The starting design is a 71-residue minibinder that rests its third and fourth helices against the target, UPF0102 protein EDC28_101475 from Gammaproteobacteria.

Target sequence: MLFRLFPSKTAKGRHFEQDAERWLIKQGLSAVARNVRYRGGELDLVMRDGPLWVFVEVKYRQQQGFGGAHHAISQAQQQRLWQSARRYLAQQGLNEWDCQCRFDVMIYQGNQAPLWIKGAFDA

Starting binder: SSPKERLLSMIRNLSDEELQANAEAAQRLLNAMSPEEFNEFIEEMKGAKISDMKKLIVLKLVRRYRARMAQ

Backbone model:
Amino acid sequence: MLFRLFPSKTAKGRHFEQDAERWLIKQGLSAVARNVRYRGGELDLVMRDGPLWVFVEVKYRQQQGFGGAHHAISQAQQQRLWQSARRYLAQQGLNEWDCQCRFDVMIYQGNQAPLWIKGAFDA
Amino acid sequence: SSPKERLLSMIRNLSDEELQANAEAAQRLLNAMSPEEFNEFIEEMKGAKISDMKKLIVLKLVRRYRARMAQ
């Protein structure tokens, strides 16, 4: 009984990924892929903004706690996301040196509108 | 020597750790390239046999260069 009142994080995460994709399409991006899995990493959303490849990490945080999640992607996580993006581009037959790429973060906190942080790795 | 030749020399001769430690200098060299020189640098990188770590470092510099040039 009690455990039915708390949906799994996996189901909740999938909801936010779908919502983030729709939200970004409204901002003019084109959706390409979701949940691309590799050994050692996953790409939540793969999007295009004209010639630009945009890899989006979708994060959900309950309120409170020290939770500036958009500020807290570790170096190790950044490397894993970059390697996954390289693998994805190679699978598309693209050379990584010719591609324009950006890594973005979408943060959902409570029921508020998402926070979209463009170029989260480029600071 | 040109900014391109100097950056290629750094990539070729420094260790992964040394290149990371000198990323600011590498960025300055990249930013000093003309568009033609930058395109030549990219073609050199396609043929380069360098570690994945060096590729990661240099690709980050390239992303920054492209973002700056788009403004």

All structures here are predicted, and effects on binding are computed from them rather than measured.

The binder's Ile42, Met45, Lys46, Val58 and Leu59 gather around target Trp97, while Leu56, Leu59 and Arg63 lie against target Trp82. Binder Lys46, Asp52 and Arg63 form salt bridges with target Asp98, Arg86 and Asp122, respectively. Each round mutates the best binder so far, called the reference, and is compared with it.

## Round 1: position 55

Q: Does mutating Lys55 to Asp tighten the binder's hold?

A: Seemingly not; its predicted grip loosens sharply. Lys55 sits near target Arg86, another positive charge, so an acid looks attractive. Yet the variant cannot be placed reliably on the target, leaving the loss unexplained.

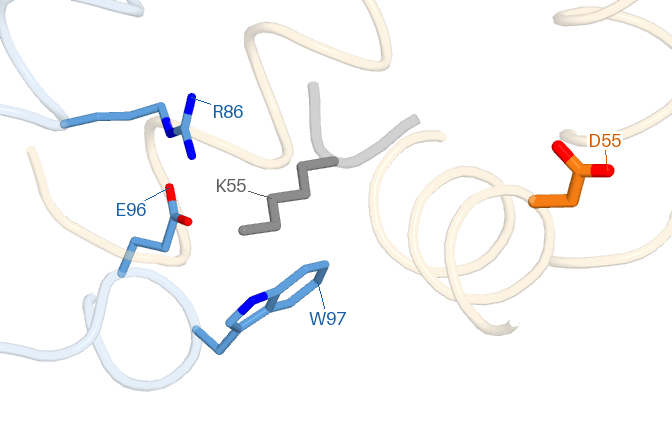
Lys55 (gray) to Asp (orange), overlaid on the reference pose, with target Arg86, Glu96 and Trp97 in blue. In every panel, a dashed line is a polar contact in that particular model; a bond that most other predictions lack is treated as absent in the text.

## Round 2: position 42

Q: Does Ile42 to His raise predicted binding?

A: It doesn't; it lowers it greatly. Histidine touches target Trp97, as isoleucine does, and adds a hydrogen bond to its backbone. However, binder Arg66 loses its own bond to that backbone, and packing against target Asn95 and Cys101 disappears. The polar ring may unsettle its neighbours.

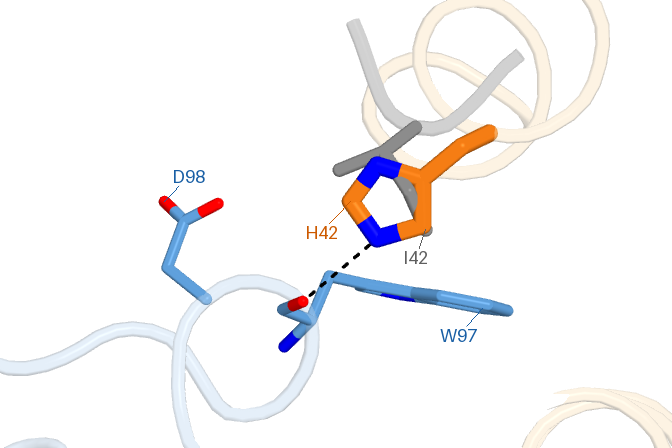
Ile42 to His, beside target Trp97 and Asp98.

## Round 3: positions 45, 52 and 59

Q: With Met45 to Ala, Asp52 to Ala and Leu59 to Phe, does binding match, exceed or fall short of the reference?

A: It is predicted to fall short. Ala45 still touches target Trp97 and Phe59 keeps leucine's partners, but Ala52 gives up the salt bridge to target Arg86. That may matter, though no mutation can be singled out.

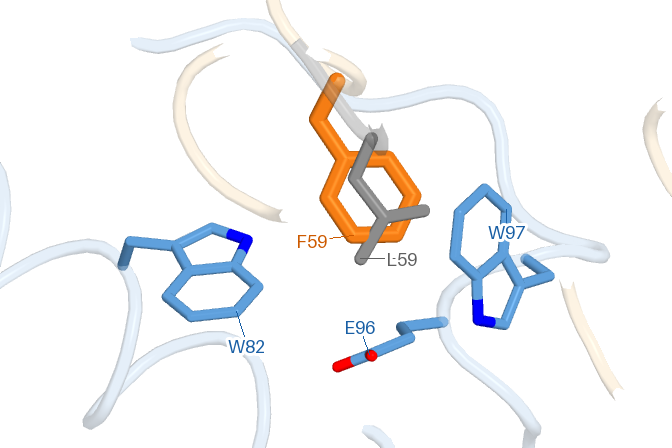
Leu59 to Phe, among target Trp82, Glu96 and Trp97.

## Round 4: position 66

Q: In the model, does Arg66 to Asp tighten or loosen the complex?

A: It loosens it severely, and no dependable pose emerges. Arg66 donates hydrogen bonds to the backbone of target Trp97 and Cys99. Short, negative aspartate cannot replace them, which probably explains the loss.

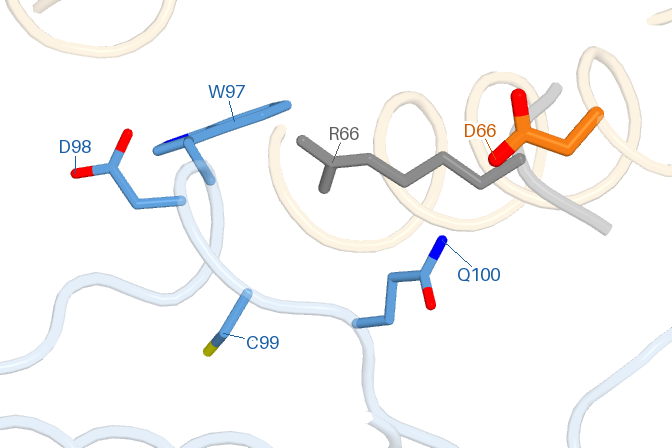
Arg66 to Asp, with target Trp97 through Gln100.

## Round 5: position 59

Q: What's the verdict on Leu59 to Ile?

A: Unfavourable, with weaker predicted binding. Isoleucine keeps contact with target Trp82 and Trp97 but loses Glu96. Branching nearer the backbone may fit less well, despite new contacts with target Gln78 elsewhere.

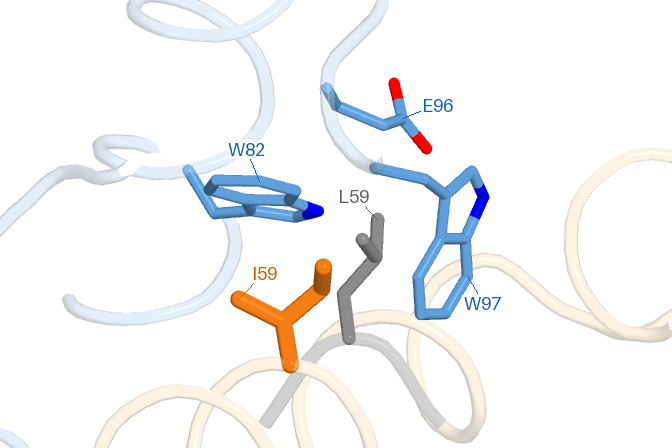
Leu59 to Ile, with target Trp82, Glu96 and Trp97.

## Round 6: position 55

Q: Would Lys55 to Met make binding worse or better?

A: Worse, by prediction. Methionine removes the like charge beside target Arg86 and lies against Arg86 and Trp97, while binder Arg63 leaves target Cys101. Relieving the apparent repulsion again fails to help, and the local contacts don't say why.

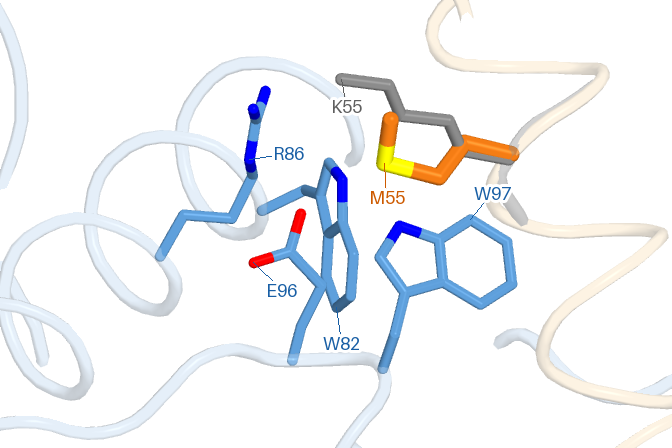
Lys55 to Met, with the reference overlaid on the new pose, near target Trp82, Arg86 and Trp97.

## Round 7: positions 46, 55 and 63

Q: Do Lys46 to Tyr, Lys55 to Ile and Arg63 to Leu together give a tighter hold?

A: Seemingly not; the modelled grip is far looser, and the binder's placement is uncertain. Three positive charges vanish, including the partners of target Asp98 and Asp122. Losing those salt bridges is a plausible cause, but the effects cannot be separated.

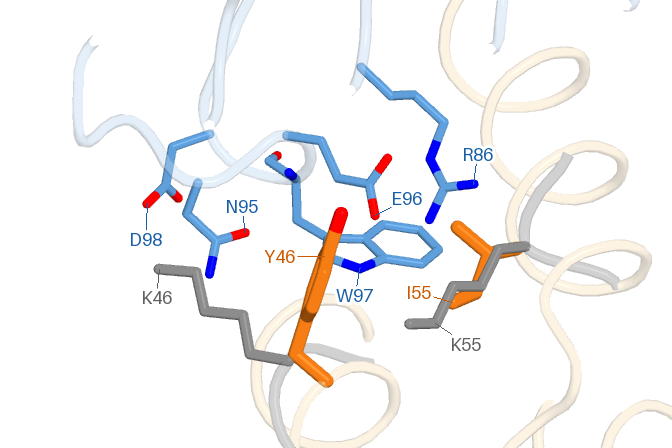
Lys46 to Tyr and Lys55 to Ile, overlaid on the reference pose, near target Arg86, Trp97 and Asp98.

## Round 8: position 66

Q: Does Arg66 to Phe raise computed binding?

A: No, it lowers it steeply. Phenylalanine finds no lasting contact in place of arginine's backbone bonds, and binder Asp52 loses its salt bridge too. Together with the aspartate result, this suggests a need for a long hydrogen-bond donor.

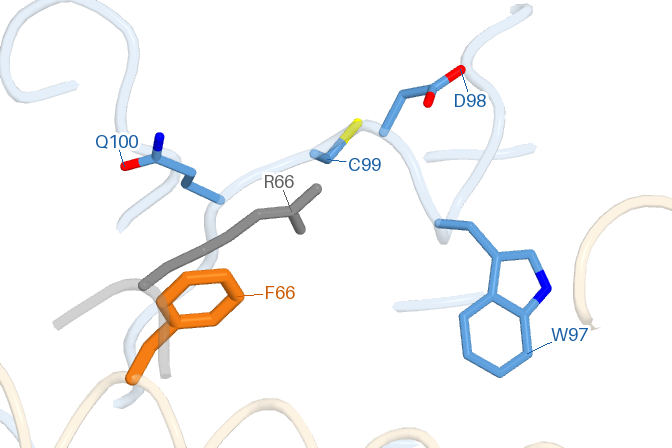
Arg66 to Phe, with target Trp97 through Gln100.

## Round 9: position 59

Q: Does Leu59 to Gln retain, exceed or fall short of the reference's binding?

A: It exceeds it in the prediction, and becomes the reference. Glutamine preserves the packing against target Trp82 and Trp97 and turns the Glu96 contact into a hydrogen bond. Binder Arg63 and Arg64 also settle against target Asp122. A slim chain with a polar tip seems to suit this mixed aromatic and acidic site.

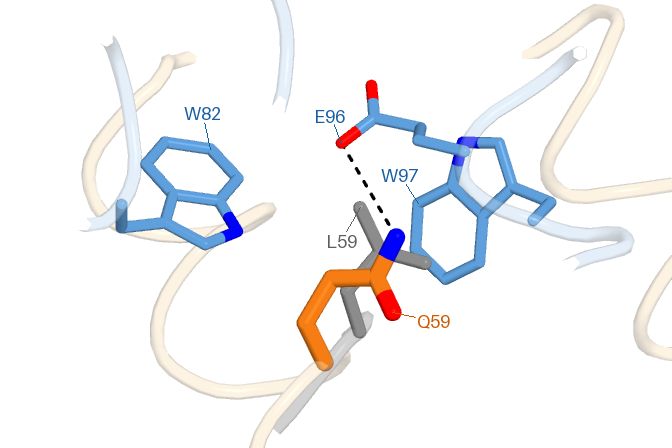
Leu59 to Gln, among target Trp82, Glu96 and Trp97.

## Round 10: positions 26, 30 and 67

Q: Do Ala26 to Gly, Leu30 to Ile and Ala67 to Arg tighten or loosen the modelled complex?

A: They tighten it, and all three carry forward. Positions 26 and 30, in the second helix, have no stable target contact before or after. Unlike alanine, Arg67 reaches target Asp122 and hydrogen-bonds to its backbone, but the gain can only be credited to the group.

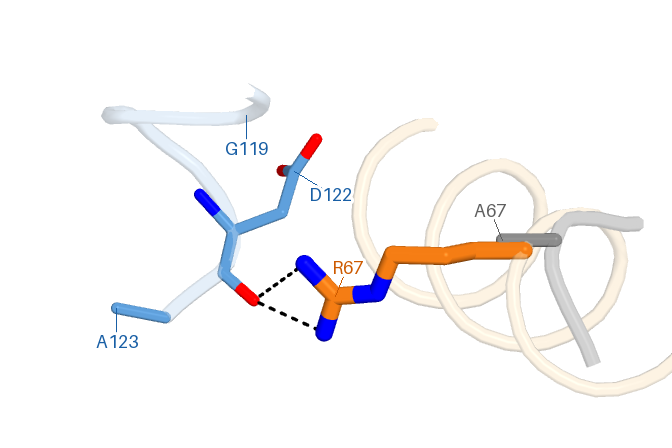
Ala67 to Arg, near target Gly119, Asp122 and Ala123.

## Round 11: position 46

Q: What's the verdict on Lys46 to Tyr alone?

A: Unfavourable, with much weaker predicted binding and no trustworthy pose. Lysine lies along target Asn95 and Trp97 and pairs with Asp98. A bulky, neutral ring presumably cannot do both jobs.

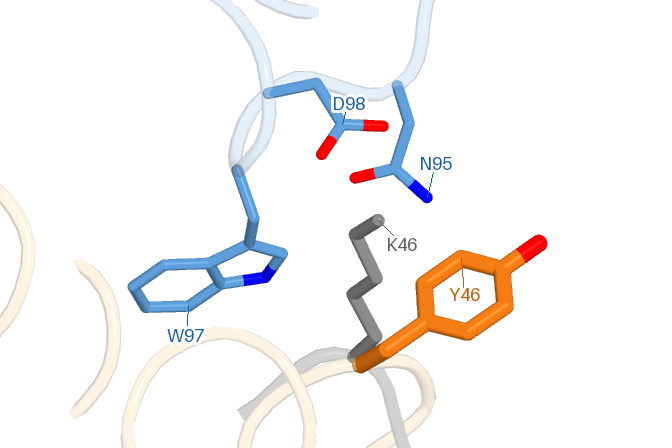
Lys46 to Tyr, overlaid on the reference pose, beside target Asn95, Trp97 and Asp98.

## Round 12: position 56

Q: Would Leu56 to Phe make binding worse or better?

A: Better, as computed, so Phe56 joins the reference. Leucine by now touches target Gln79 and Trp82; phenylalanine keeps both and adds Gln78. Its broad ring probably covers more of this target helix.

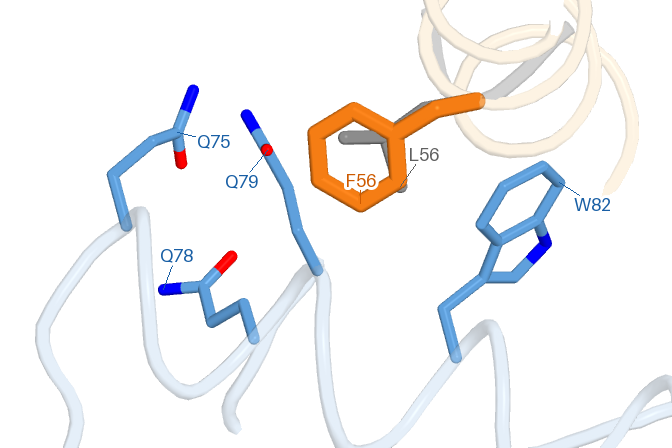
Leu56 to Phe, with target Gln78, Gln79 and Trp82.

## Round 13: position 56

Q: Does the Phe56 to Gln variant hold on more tightly?

A: Seemingly not; its predicted grip loosens. Glutamine still meets target Gln79 and Trp82 but loses Gln78, consistent with the ring's wider nonpolar surface being useful.

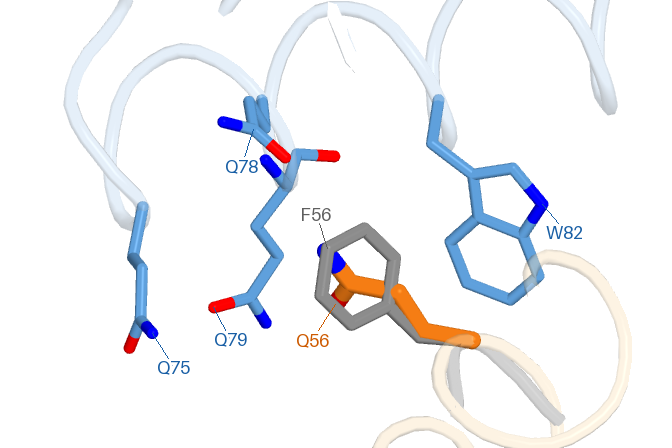
Phe56 to Gln, with target Gln78, Gln79 and Trp82.

## Round 14: position 56

Q: Does Phe56 to Val raise predicted binding?

A: It doesn't; binding drops a long way. Valine keeps target Gln79 and Trp82 but trades Gln78 for Gln83, while binder Asp52 loses its hydrogen bond to Gln83. Small and branched near the backbone, valine may both underfill the site and suit the helix poorly.

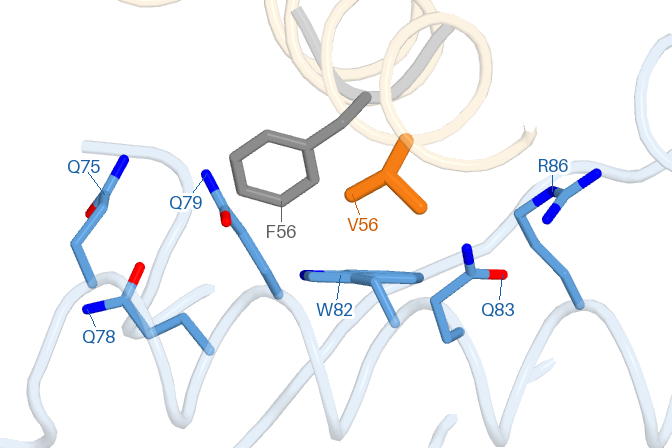
Phe56 to Val, near target Gln78, Gln79, Trp82 and Gln83.

## Round 15: position 46

Q: With Phe56 now present, does Lys46 to Tyr match, exceed or fall short of the reference?

A: Its predicted binding falls short. This time tyrosine touches target Asn95 and hydrogen-bonds to Asp98, but lacks lysine's salt bridge and Trp97 contact. The neutral bond appears to be an incomplete substitute.

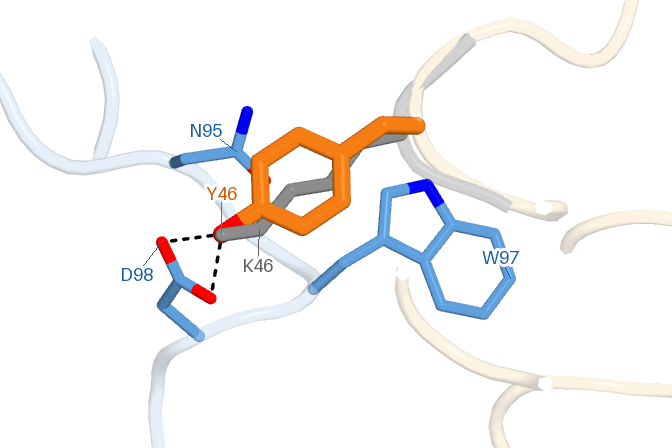
Lys46 to Tyr, beside target Asn95, Trp97 and Asp98.

## Round 16: position 67

Q: In the model, does Arg67 to Gln tighten or loosen the complex?

A: Neither; it is about the same, and the reference keeps Arg67. Glutamine lets go of target Asp122, while binder Arg64 picks up a bond to that residue's backbone. Either Arg64 compensates or Arg67's contact contributes little.

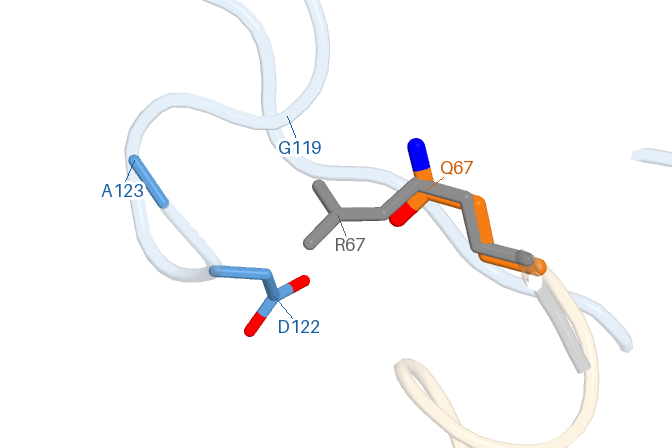
Arg67 to Gln, near target Gly119, Asp122 and Ala123.

## What this target wants

The best design carries Ala26 to Gly, Leu30 to Ile, Leu56 to Phe, Leu59 to Gln and Ala67 to Arg. Its interface is confidently modelled, and its predicted binding is far better than the starting design's.

Final binder: SSPKERLLSMIRNLSDEELQANAEAGQRLINAMSPEEFNEFIEEMKGAKISDMKKFIVQKLVRRYRRRMAQ

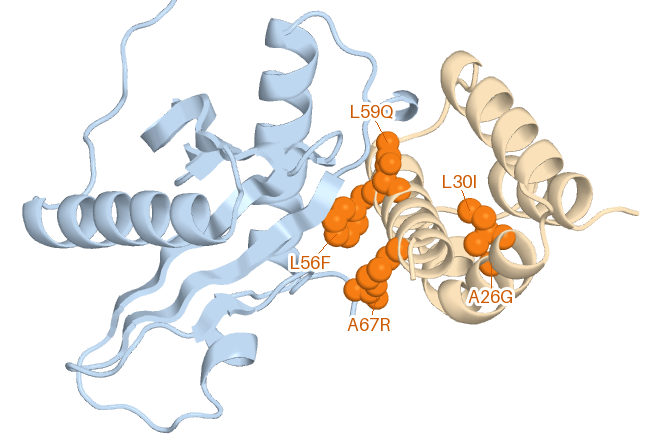
The final complex, with the target pale blue, the binder pale orange and the mutated side chains as orange spheres.

The predictions favour a binder that covers target Trp82 and Trp97 and secures the surroundings with polar contacts. Nonpolar Ile42, Met45 and Val58 on the binder sit against Trp97. Position 56 does best with an aromatic ring, and 59 with a glutamine that both packs and hydrogen-bonds.

They also favour long, positive side chains at binder 46, for target Asp98, and at 66, for the target backbone. Lys55 outperforms its replacements despite the nearby like charge. Binder Asp52 and Arg63 supply salt bridges, though neither is mutated alone, while position 67 tolerates glutamine.

The changes to avoid, by these predictions, are histidine at 42, tyrosine at 46, aspartate or methionine at 55, valine or glutamine at 56, isoleucine at 59, and aspartate or phenylalanine at 66.